User: What is the target, and where does the binder sit?

Model: It is a ketosteroid isomerase family protein from Cyanobacteriota. A helical minibinder of 93 residues covers a largely hydrophobic site of loops and strands, with acidic residues along one edge. All structures and binding effects here are computed predictions, not measurements.

User: The target sequence is: MSIANDISPTNESAATTDLTIEGIDEPVVLRYFETMNAGEYEATAVLFGDTGTMQPPFEQPIEGKEAIANYLEAEAKGMQLSPKEGIAESLDNDQTQIQVTGKVQTPLFGVNVSWIFLLSAEREILHTRIKLLASPQELLSLRR

The starting binder, our first baseline, is: NDVEDLIEGAAEYMVEVYESDLDEEEKDELMENAAFWLIYILARRYRDEDSLEEIKELIIEKFYENLPAEVQKYFNEDFIEKIYEFRYLLFNQ

Folding the sequences together gives this model.
Amino acid sequence: MSIANDISPTNESAATTDLTIEGIDEPVVLRYFETMNAGEYEATAVLFGDTGTMQPPFEQPIEGKEAIANYLEAEAKGMQLSPKEGIAESLDNDQTQIQVTGKVQTPLFGVNVSWIFLLSAEREILHTRIKLLASPQELLSLRR
Amino acid sequence: NDVEDLIEGAAEYMVEVYESDLDEEEKDELMENAAFWLIYILARRYRDEDSLEEIKELIIEKFYENLPAEVQKYFNEDFIEKIYEFRYLLFNQ
Repeated sequence: MSIANDISPTNESAATTDLTIEGIDEPVVLRYFETMNAGEYEATAVLFGDTGTMQPPFEQPIEGKEAIANYLEAEAKGMQLSPKEGIAESLDNDQTQIQVTGKVQTPLFGVNVSWIFLLSAEREILHTRIKLLASPQELLSLRR
Repeated sequence: NDVEDLIEGAAEYMVEVYESDLDEEEKDELMENAAFWLIYILARRYRDEDSLEEIKELIIEKFYENLPAEVQKYFNEDFIEKIYEFRYLLFNQ
């Protein structure tokens, strides 16, 4: 079976798609985008803590690995995420907040977005939230 | 009521944008993007005709008249027509 080689390298720091995000060096965040774009939603979901949440626009947070994987399987197929740049901020309790800006391309349209990640000290995703963006003004505000 | 909660979340977001101190072009872009995102999700999740009639009724009877005029314009007949258009594009390719 030779297909296994096509998926084995994805666990390294280097992205299999050469993904880079200016200003972001956290492997778990890079892995989030890599697995999302590969359609590997169970691999995405395991990046979250056991009670981790994902909050899409306009919706309540989705809690837990199983619920997140099920949501992504139902809703995320056909989307291409193009993260461009971000900033990281260290918080109390060794947590890290990371904000990434970029685009989401659905099968029908594209939109600018911000992903906000809260990472635990163990580098699990505690929470991620997707916000719609209009302009660079929101990015400048986030840097402050 | 999943569909009502989704529409309410989007409408609340648009009201928040309308009430913000962003300039008018930024507000229009954010509200248009929000409308397209909502239409896409509605079209993807709610494929049967009973659900689409519920969406129409919710918008007309519950949300439309309670929204500012600048938000109302995103919930017009074109909104409903775009849900049908998005369904067709997603599921008849």

How do they meet?

Model: Binder helix 1 lies against target Phe58. From helix 2, Trp37 and Tyr40 cover the target's patch around Met79 and Phe109, while Arg45 pairs with target Glu59 and Glu75. Helix 5 rests on target Leu108. Each design changes the baseline, and replaces it only if predicted to be better.

User: What happens to predicted affinity with Arg44Tyr and Phe86Tyr?

Model: It holds steady, so the baseline stays. Tyr44 gives up arginine's hydrogen bond to the target's Ala74 backbone, while Tyr86 still packs on target Leu108 and Phe109. That bond seems dispensable, and either ring may serve at 86.

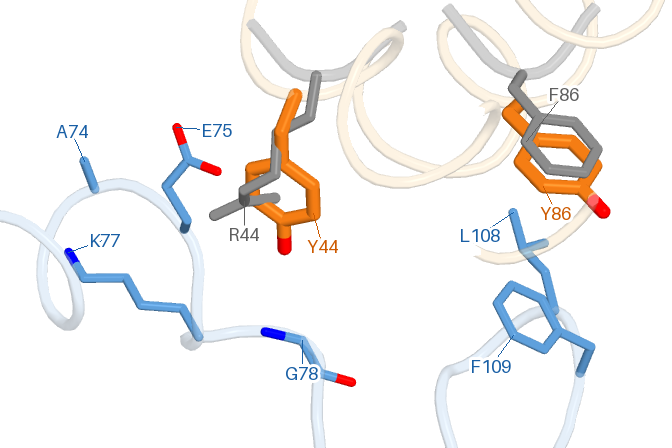
Arg44Tyr and Phe86Tyr near target Ala74, Glu75, Leu108 and Phe109, with old side chains gray, new ones orange and target residues blue. In every panel, a dashed line is a polar contact in that particular model; the text counts only contacts that most of the models share.

User: Would Tyr13Phe and Asn33Gln leave binding unaffected?

Model: No, predicted binding rises, and this becomes the baseline. Phe13, lacking the hydroxyl, keeps target Phe58 and adds Leu132. The longer Gln33 still packs on target Val111 and now hydrogen-bonds to the backbone of Asn112 and Leu133. Either change could be responsible.

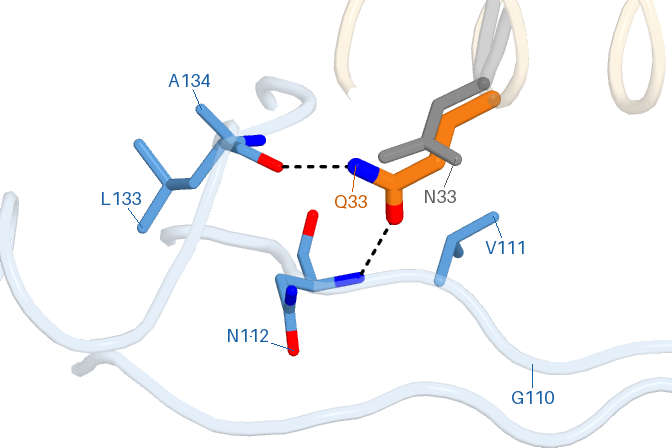
Asn33Gln beside target Val111, Asn112 and Leu133.

User: Do Leu22Thr and Phe86Met make the binder stickier?

Model: No, it is predicted to be less sticky. Loop residue 22 loses only a glancing contact with target Glu138. Met86 keeps target Leu108 but loses Phe109, which phenylalanine and tyrosine both reach, suggesting a ring fits better.

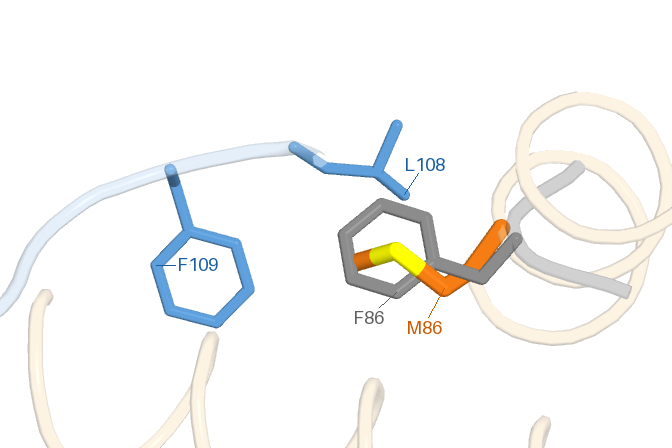
Phe86Met beside target Leu108 and Phe109.

User: Is the design with Gly9Ala and Ala34Gly the better binder?

Model: Yes, it is predicted better, and both changes join the baseline. Ala9 packs on target Phe58, which glycine only grazed, while Gly34 largely withdraws from it. Binder Leu6 gains Phe58 too, and Phe13 gains target Leu133 and Ala134. Moving a methyl group between helices may let helix 1 settle closer.

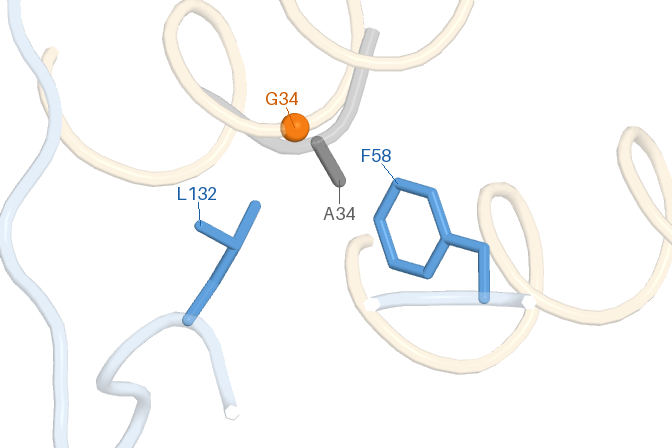
Ala34Gly beside target Phe58 and Leu132.

User: Would Leu30Tyr and Ala69Glu tighten or loosen the grip?

Model: Neither, by the prediction, so the baseline stands. Tyr30 trades leucine's contact with target Leu139 for the stretch from Leu133 to Pro136, apparently an even exchange. Binder position 69 stays off the interface.

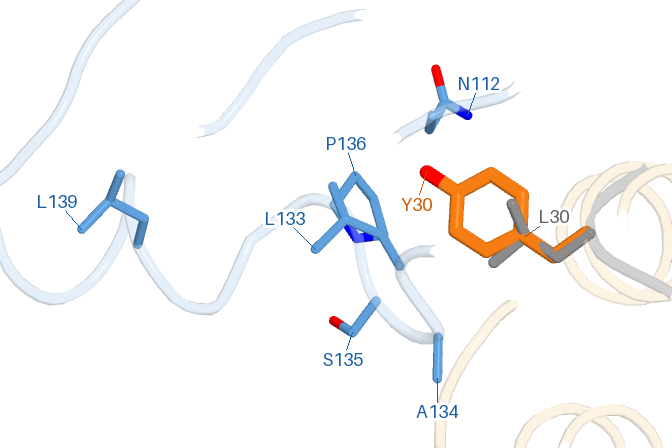
Leu30Tyr near target Leu133, Ala134, Pro136 and Leu139.

User: How does affinity respond to Leu30Tyr with Ile41Ser?

Model: Predicted affinity falls. Tyr30 again trades target Leu139 for Leu133 and Ala134, while Ser41 loses isoleucine's light touch on target Pro57 and Glu59. Since Leu30Tyr was tolerated before, Ile41Ser is the likelier cause, perhaps by removing hydrophobic support.

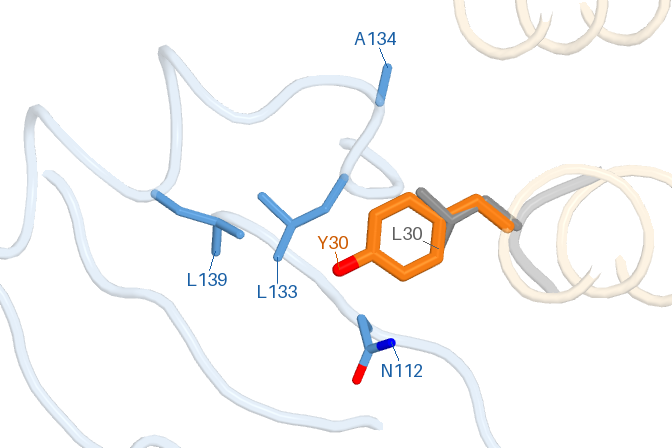
Leu30Tyr near target Leu133, Ala134 and Leu139.

User: Is binding indifferent to Leu6Met and Phe36Ala?

Model: No, it is expected to drop. Met6 keeps target Phe58 but loses Glu59. Ala36 still meets target Phe109, with far less surface than a ring offers. Binder Phe13 also loses target Leu133 and Ala134, so packing may suffer in several places.

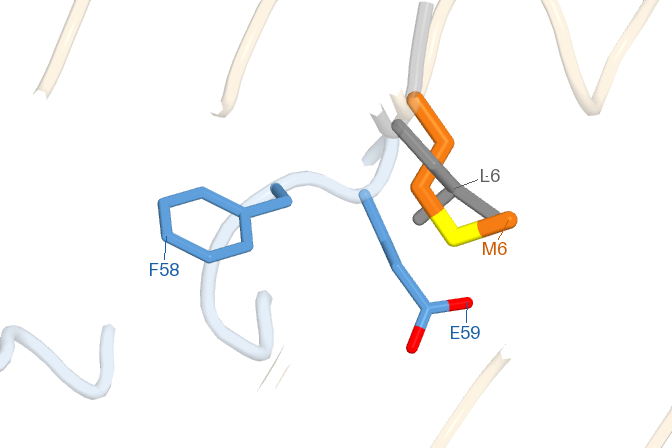
Leu6Met beside target Phe58 and Glu59.

User: Is the binder stickier with Arg44Leu and Arg45Lys?

Model: No, it is predicted to be far less sticky, and its placement is uncertain. In the baseline, Arg44 forms a salt bridge with target Glu75, and Arg45 with Glu59 and Glu75. Leucine has no charge, and lysine may not span those acids as arginine's broad tip does, though no reliable structure confirms this.

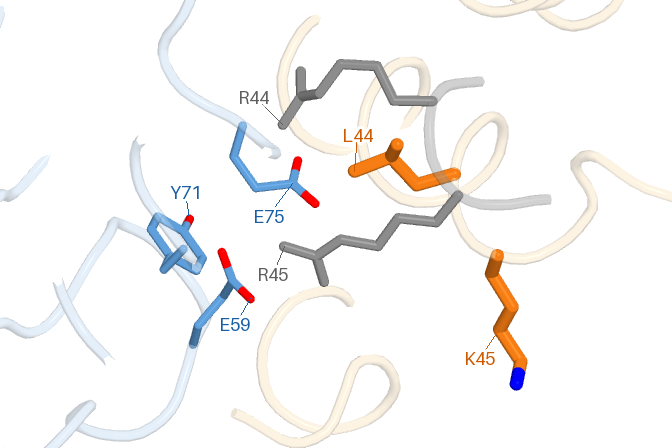
Arg44Leu and Arg45Lys, laid onto the baseline's pose, near target Glu59, Tyr71 and Glu75.

User: Do Glu26Pro and Leu90Gln give a better binder?

Model: No, it is predicted worse. Pro26 loses a faint contact with target Leu139 and may disturb helix 2. Polar Gln90 leaves target Leu108, removing a hydrophobic contact that probably helps seat helix 5.

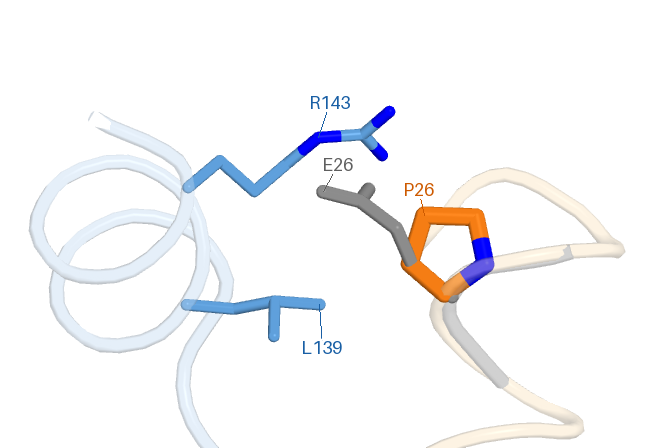
Glu26Pro near target Leu139 and Arg143.

User: Tighter or looser with Phe13Arg and Glu29Ala?

Model: Looser, as modelled. Arg13 retains target Phe58 but loses Leu132, Leu133 and Ala134, a nonpolar surface that presumably suits a charge poorly. Ala29 swaps a brush with target Asn112 for packing on Ala134, without rescuing the design.

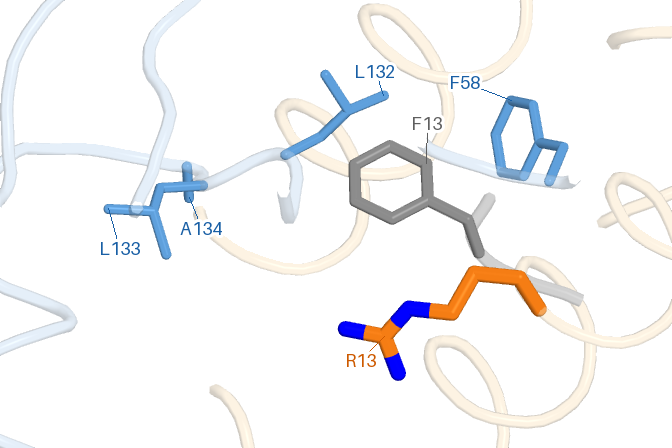
Phe13Arg near target Phe58, Leu132, Leu133 and Ala134.

User: What do Leu6Lys and Leu30Phe do to affinity?

Model: Predicted affinity falls. Lys6 gains a salt bridge with target Glu59 but leaves Phe58. Phe30 shifts from target Leu139 to Leu133 and Ala134, much as tyrosine does. The lost packing on Phe58 may matter, as may repulsion now that binder Glu16 lies near target Glu138.

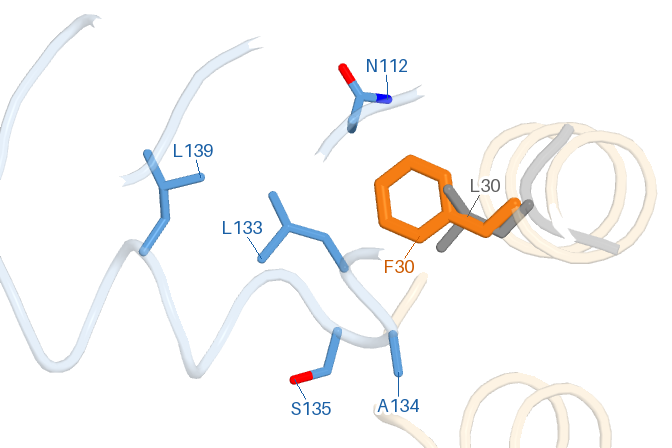
Leu30Phe near target Leu133, Ala134 and Leu139.

User: Would binding stay the same with Phe13Val and Leu38Glu?

Model: No, predicted binding drops sharply, and the binder cannot be placed with confidence. Valine is probably too short to reach from target Phe58 to Ala134 as Phe13 does. Leu38 only skims Phe58, but glutamate would put a charge beside that ring. Both explanations are tentative.

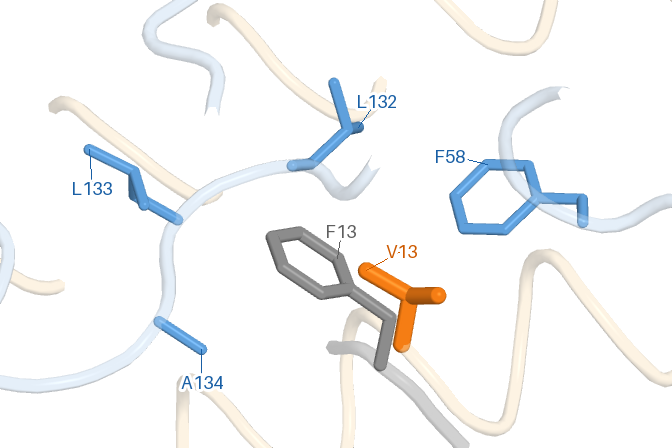
Phe13Val, laid onto the baseline's pose, near target Phe58, Leu132, Leu133 and Ala134.

User: Do Phe13Gln and Glu16Trp add stickiness?

Model: No, the prediction is less sticky. Gln13 holds target Phe58 and Leu133 but loses Leu132 and Ala134, while Trp16 moves from target Ala134 to Ser135. Again, a replacement for Phe13 seems to cover this patch less well.

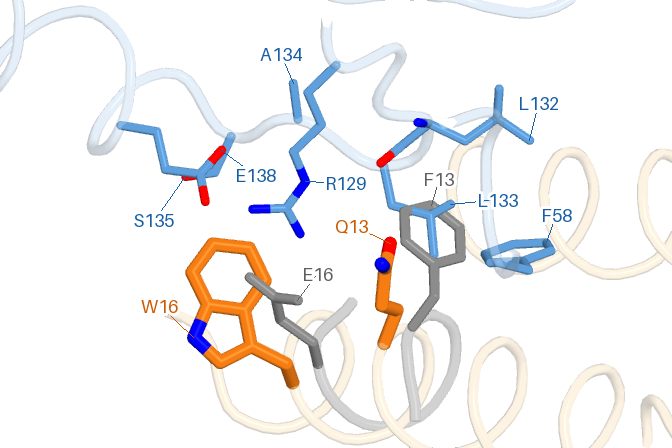
Phe13Gln and Glu16Trp near target Phe58 and Leu132 through Ser135.

User: Is the design with Ala10Leu and Leu38Glu an improvement?

Model: No, it is predicted far worse, and the binder shifts position. Both residues lose target Phe58, as does binder Leu6. Leucine may be too bulky where Ala10 fitted. Both designs carrying Glu38 fare badly, which casts suspicion on it without isolating it.

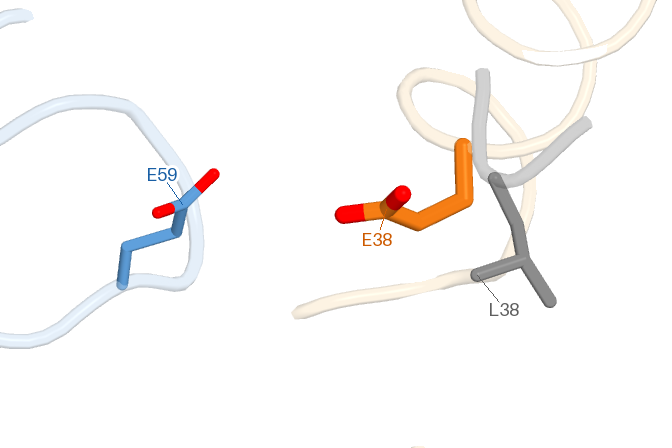
Leu38Glu near target Glu59.

User: Would Val17Leu and Arg45Thr strengthen or weaken the hold?

Model: The predicted hold weakens. Leu17 packs on target Ala134 as valine does, but short, neutral Thr45 loses the salt bridges to target Glu59 and Glu75. That loss is the more plausible cause.

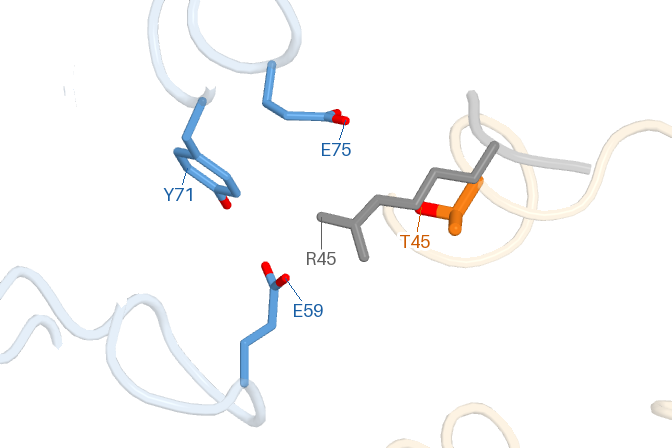
Arg45Thr near target Glu59, Tyr71 and Glu75.

User: Which way does affinity move with Phe36Glu and Leu42Met?

Model: Predicted affinity falls. Glu36 still touches target Phe109, but a carboxylate is probably a poor partner for that ring. Position 42 makes no lasting target contact either way. Binder residues 13, 16 and 17 also lose target Ala134.

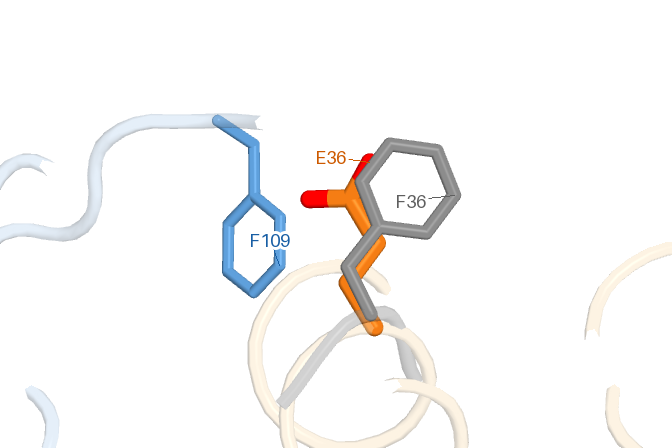
Phe36Glu beside target Phe109.

User: Would Tyr40Glu and Leu89Asn leave binding untouched?

Model: No, predicted binding drops steeply. Glu40 hydrogen-bonds to target Thr106 and keeps Leu108, but loses tyrosine's packing on Met79, Pro107 and Phe109. Asn89 lets go of target Leu108. The new bond apparently cannot replace so much hydrophobic contact.

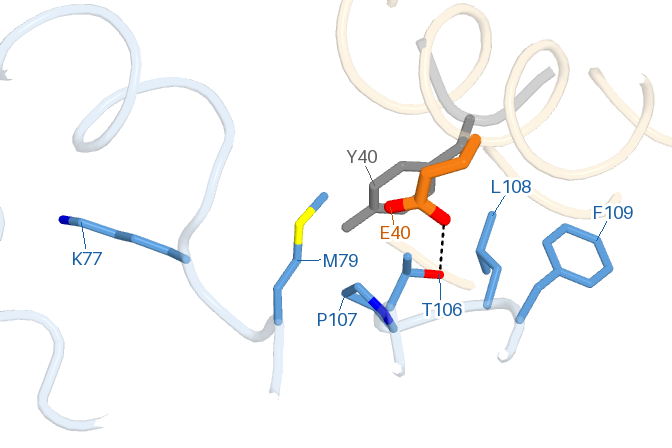
Tyr40Glu near target Met79 and Thr106 through Phe109.

User: Do Ala9Leu and Phe36Ala make it stickier?

Model: No, less sticky in the prediction. Leu9 keeps target Phe58 and adds Glu59, but binder Leu6 loses Glu59, and Phe13 loses target Leu133 and Ala134. Ala36 again offers target Phe109 only a methyl group. The other Phe36Ala design also falls, so Leu9 need not be the cause.

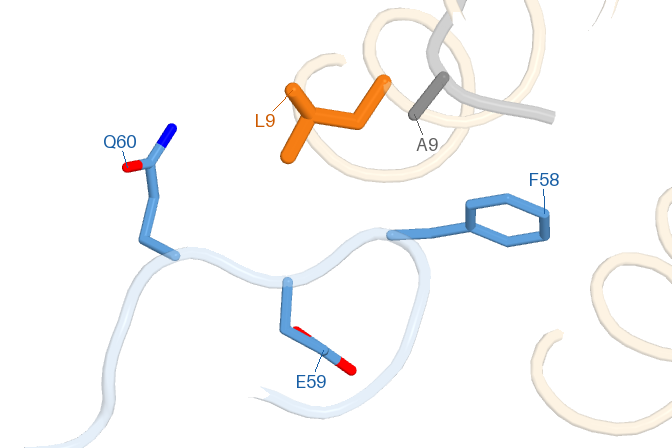
Ala9Leu beside target Phe58, Glu59 and Gln60.

User: Is the binder better with Val17Ala and Tyr40Leu?

Model: No, it is predicted far worse, and it sits differently. Ala17 no longer reaches target Ala134. Leu40 keeps only target Met79, losing Thr106 through Phe109, and binder Arg44 loses its salt bridge to target Glu75. Hydrophobicity alone seems insufficient at 40; the broad ring probably matters.

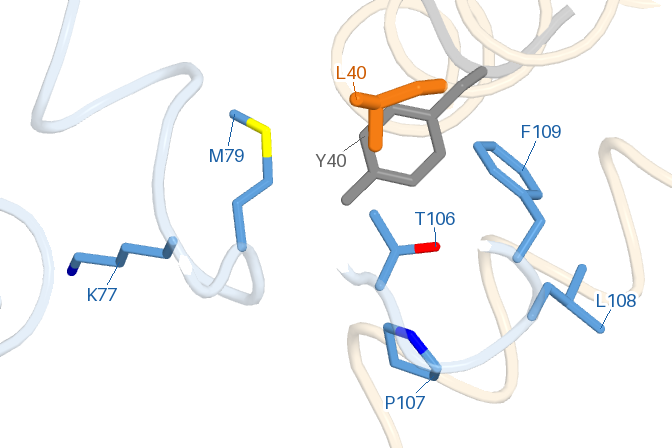
Tyr40Leu near target Met79 and Thr106 through Phe109.

User: Which design is best overall?

Model: The one carrying Gly9Ala, Tyr13Phe, Asn33Gln and Ala34Gly. It is predicted to bind far better than the start, with a confidently modelled interface.

Its sequence is: NDVEDLIEAAAEFMVEVYESDLDEEEKDELMEQGAFWLIYILARRYRDEDSLEEIKELIIEKFYENLPAEVQKYFNEDFIEKIYEFRYLLFNQ

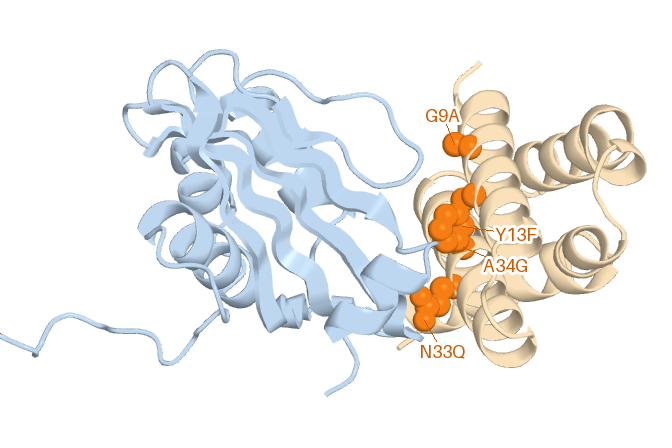
The final complex, with the target pale blue, the binder pale orange and side chains that differ from the start as orange spheres.

User: So what does this target want from a binder?

Model: The predictions favor close hydrophobic packing with positive charge at one edge, though the paired changes make individual roles inferences. Around target Phe58, they favor binder Leu6, small Ala9 and Ala10, and Gly34, with Phe13 extending to target Leu132 through Ala134. Binder Gln33 adds a hydrogen bond to the target's Asn112 backbone.

Binder Phe36, Trp37 and Tyr40 supply rings for the target's patch around Met79 and Phe109, although Trp37 is never varied. Helix 5 does best with an aromatic residue at 86 and leucines at 89 and 90 against target Leu108. Arginine is favored at 45, facing target Glu59 and Glu75, while binder positions 30 and 44 appear to tolerate tyrosine.

The predictions argue against shrinking the rings at binder positions 13, 36 and 40, adding bulk at 10, or placing polar or charged side chains at 13, 36, 38, 40 or 41. A new hydrogen bond or salt bridge does not appear to repay lost hydrophobic packing.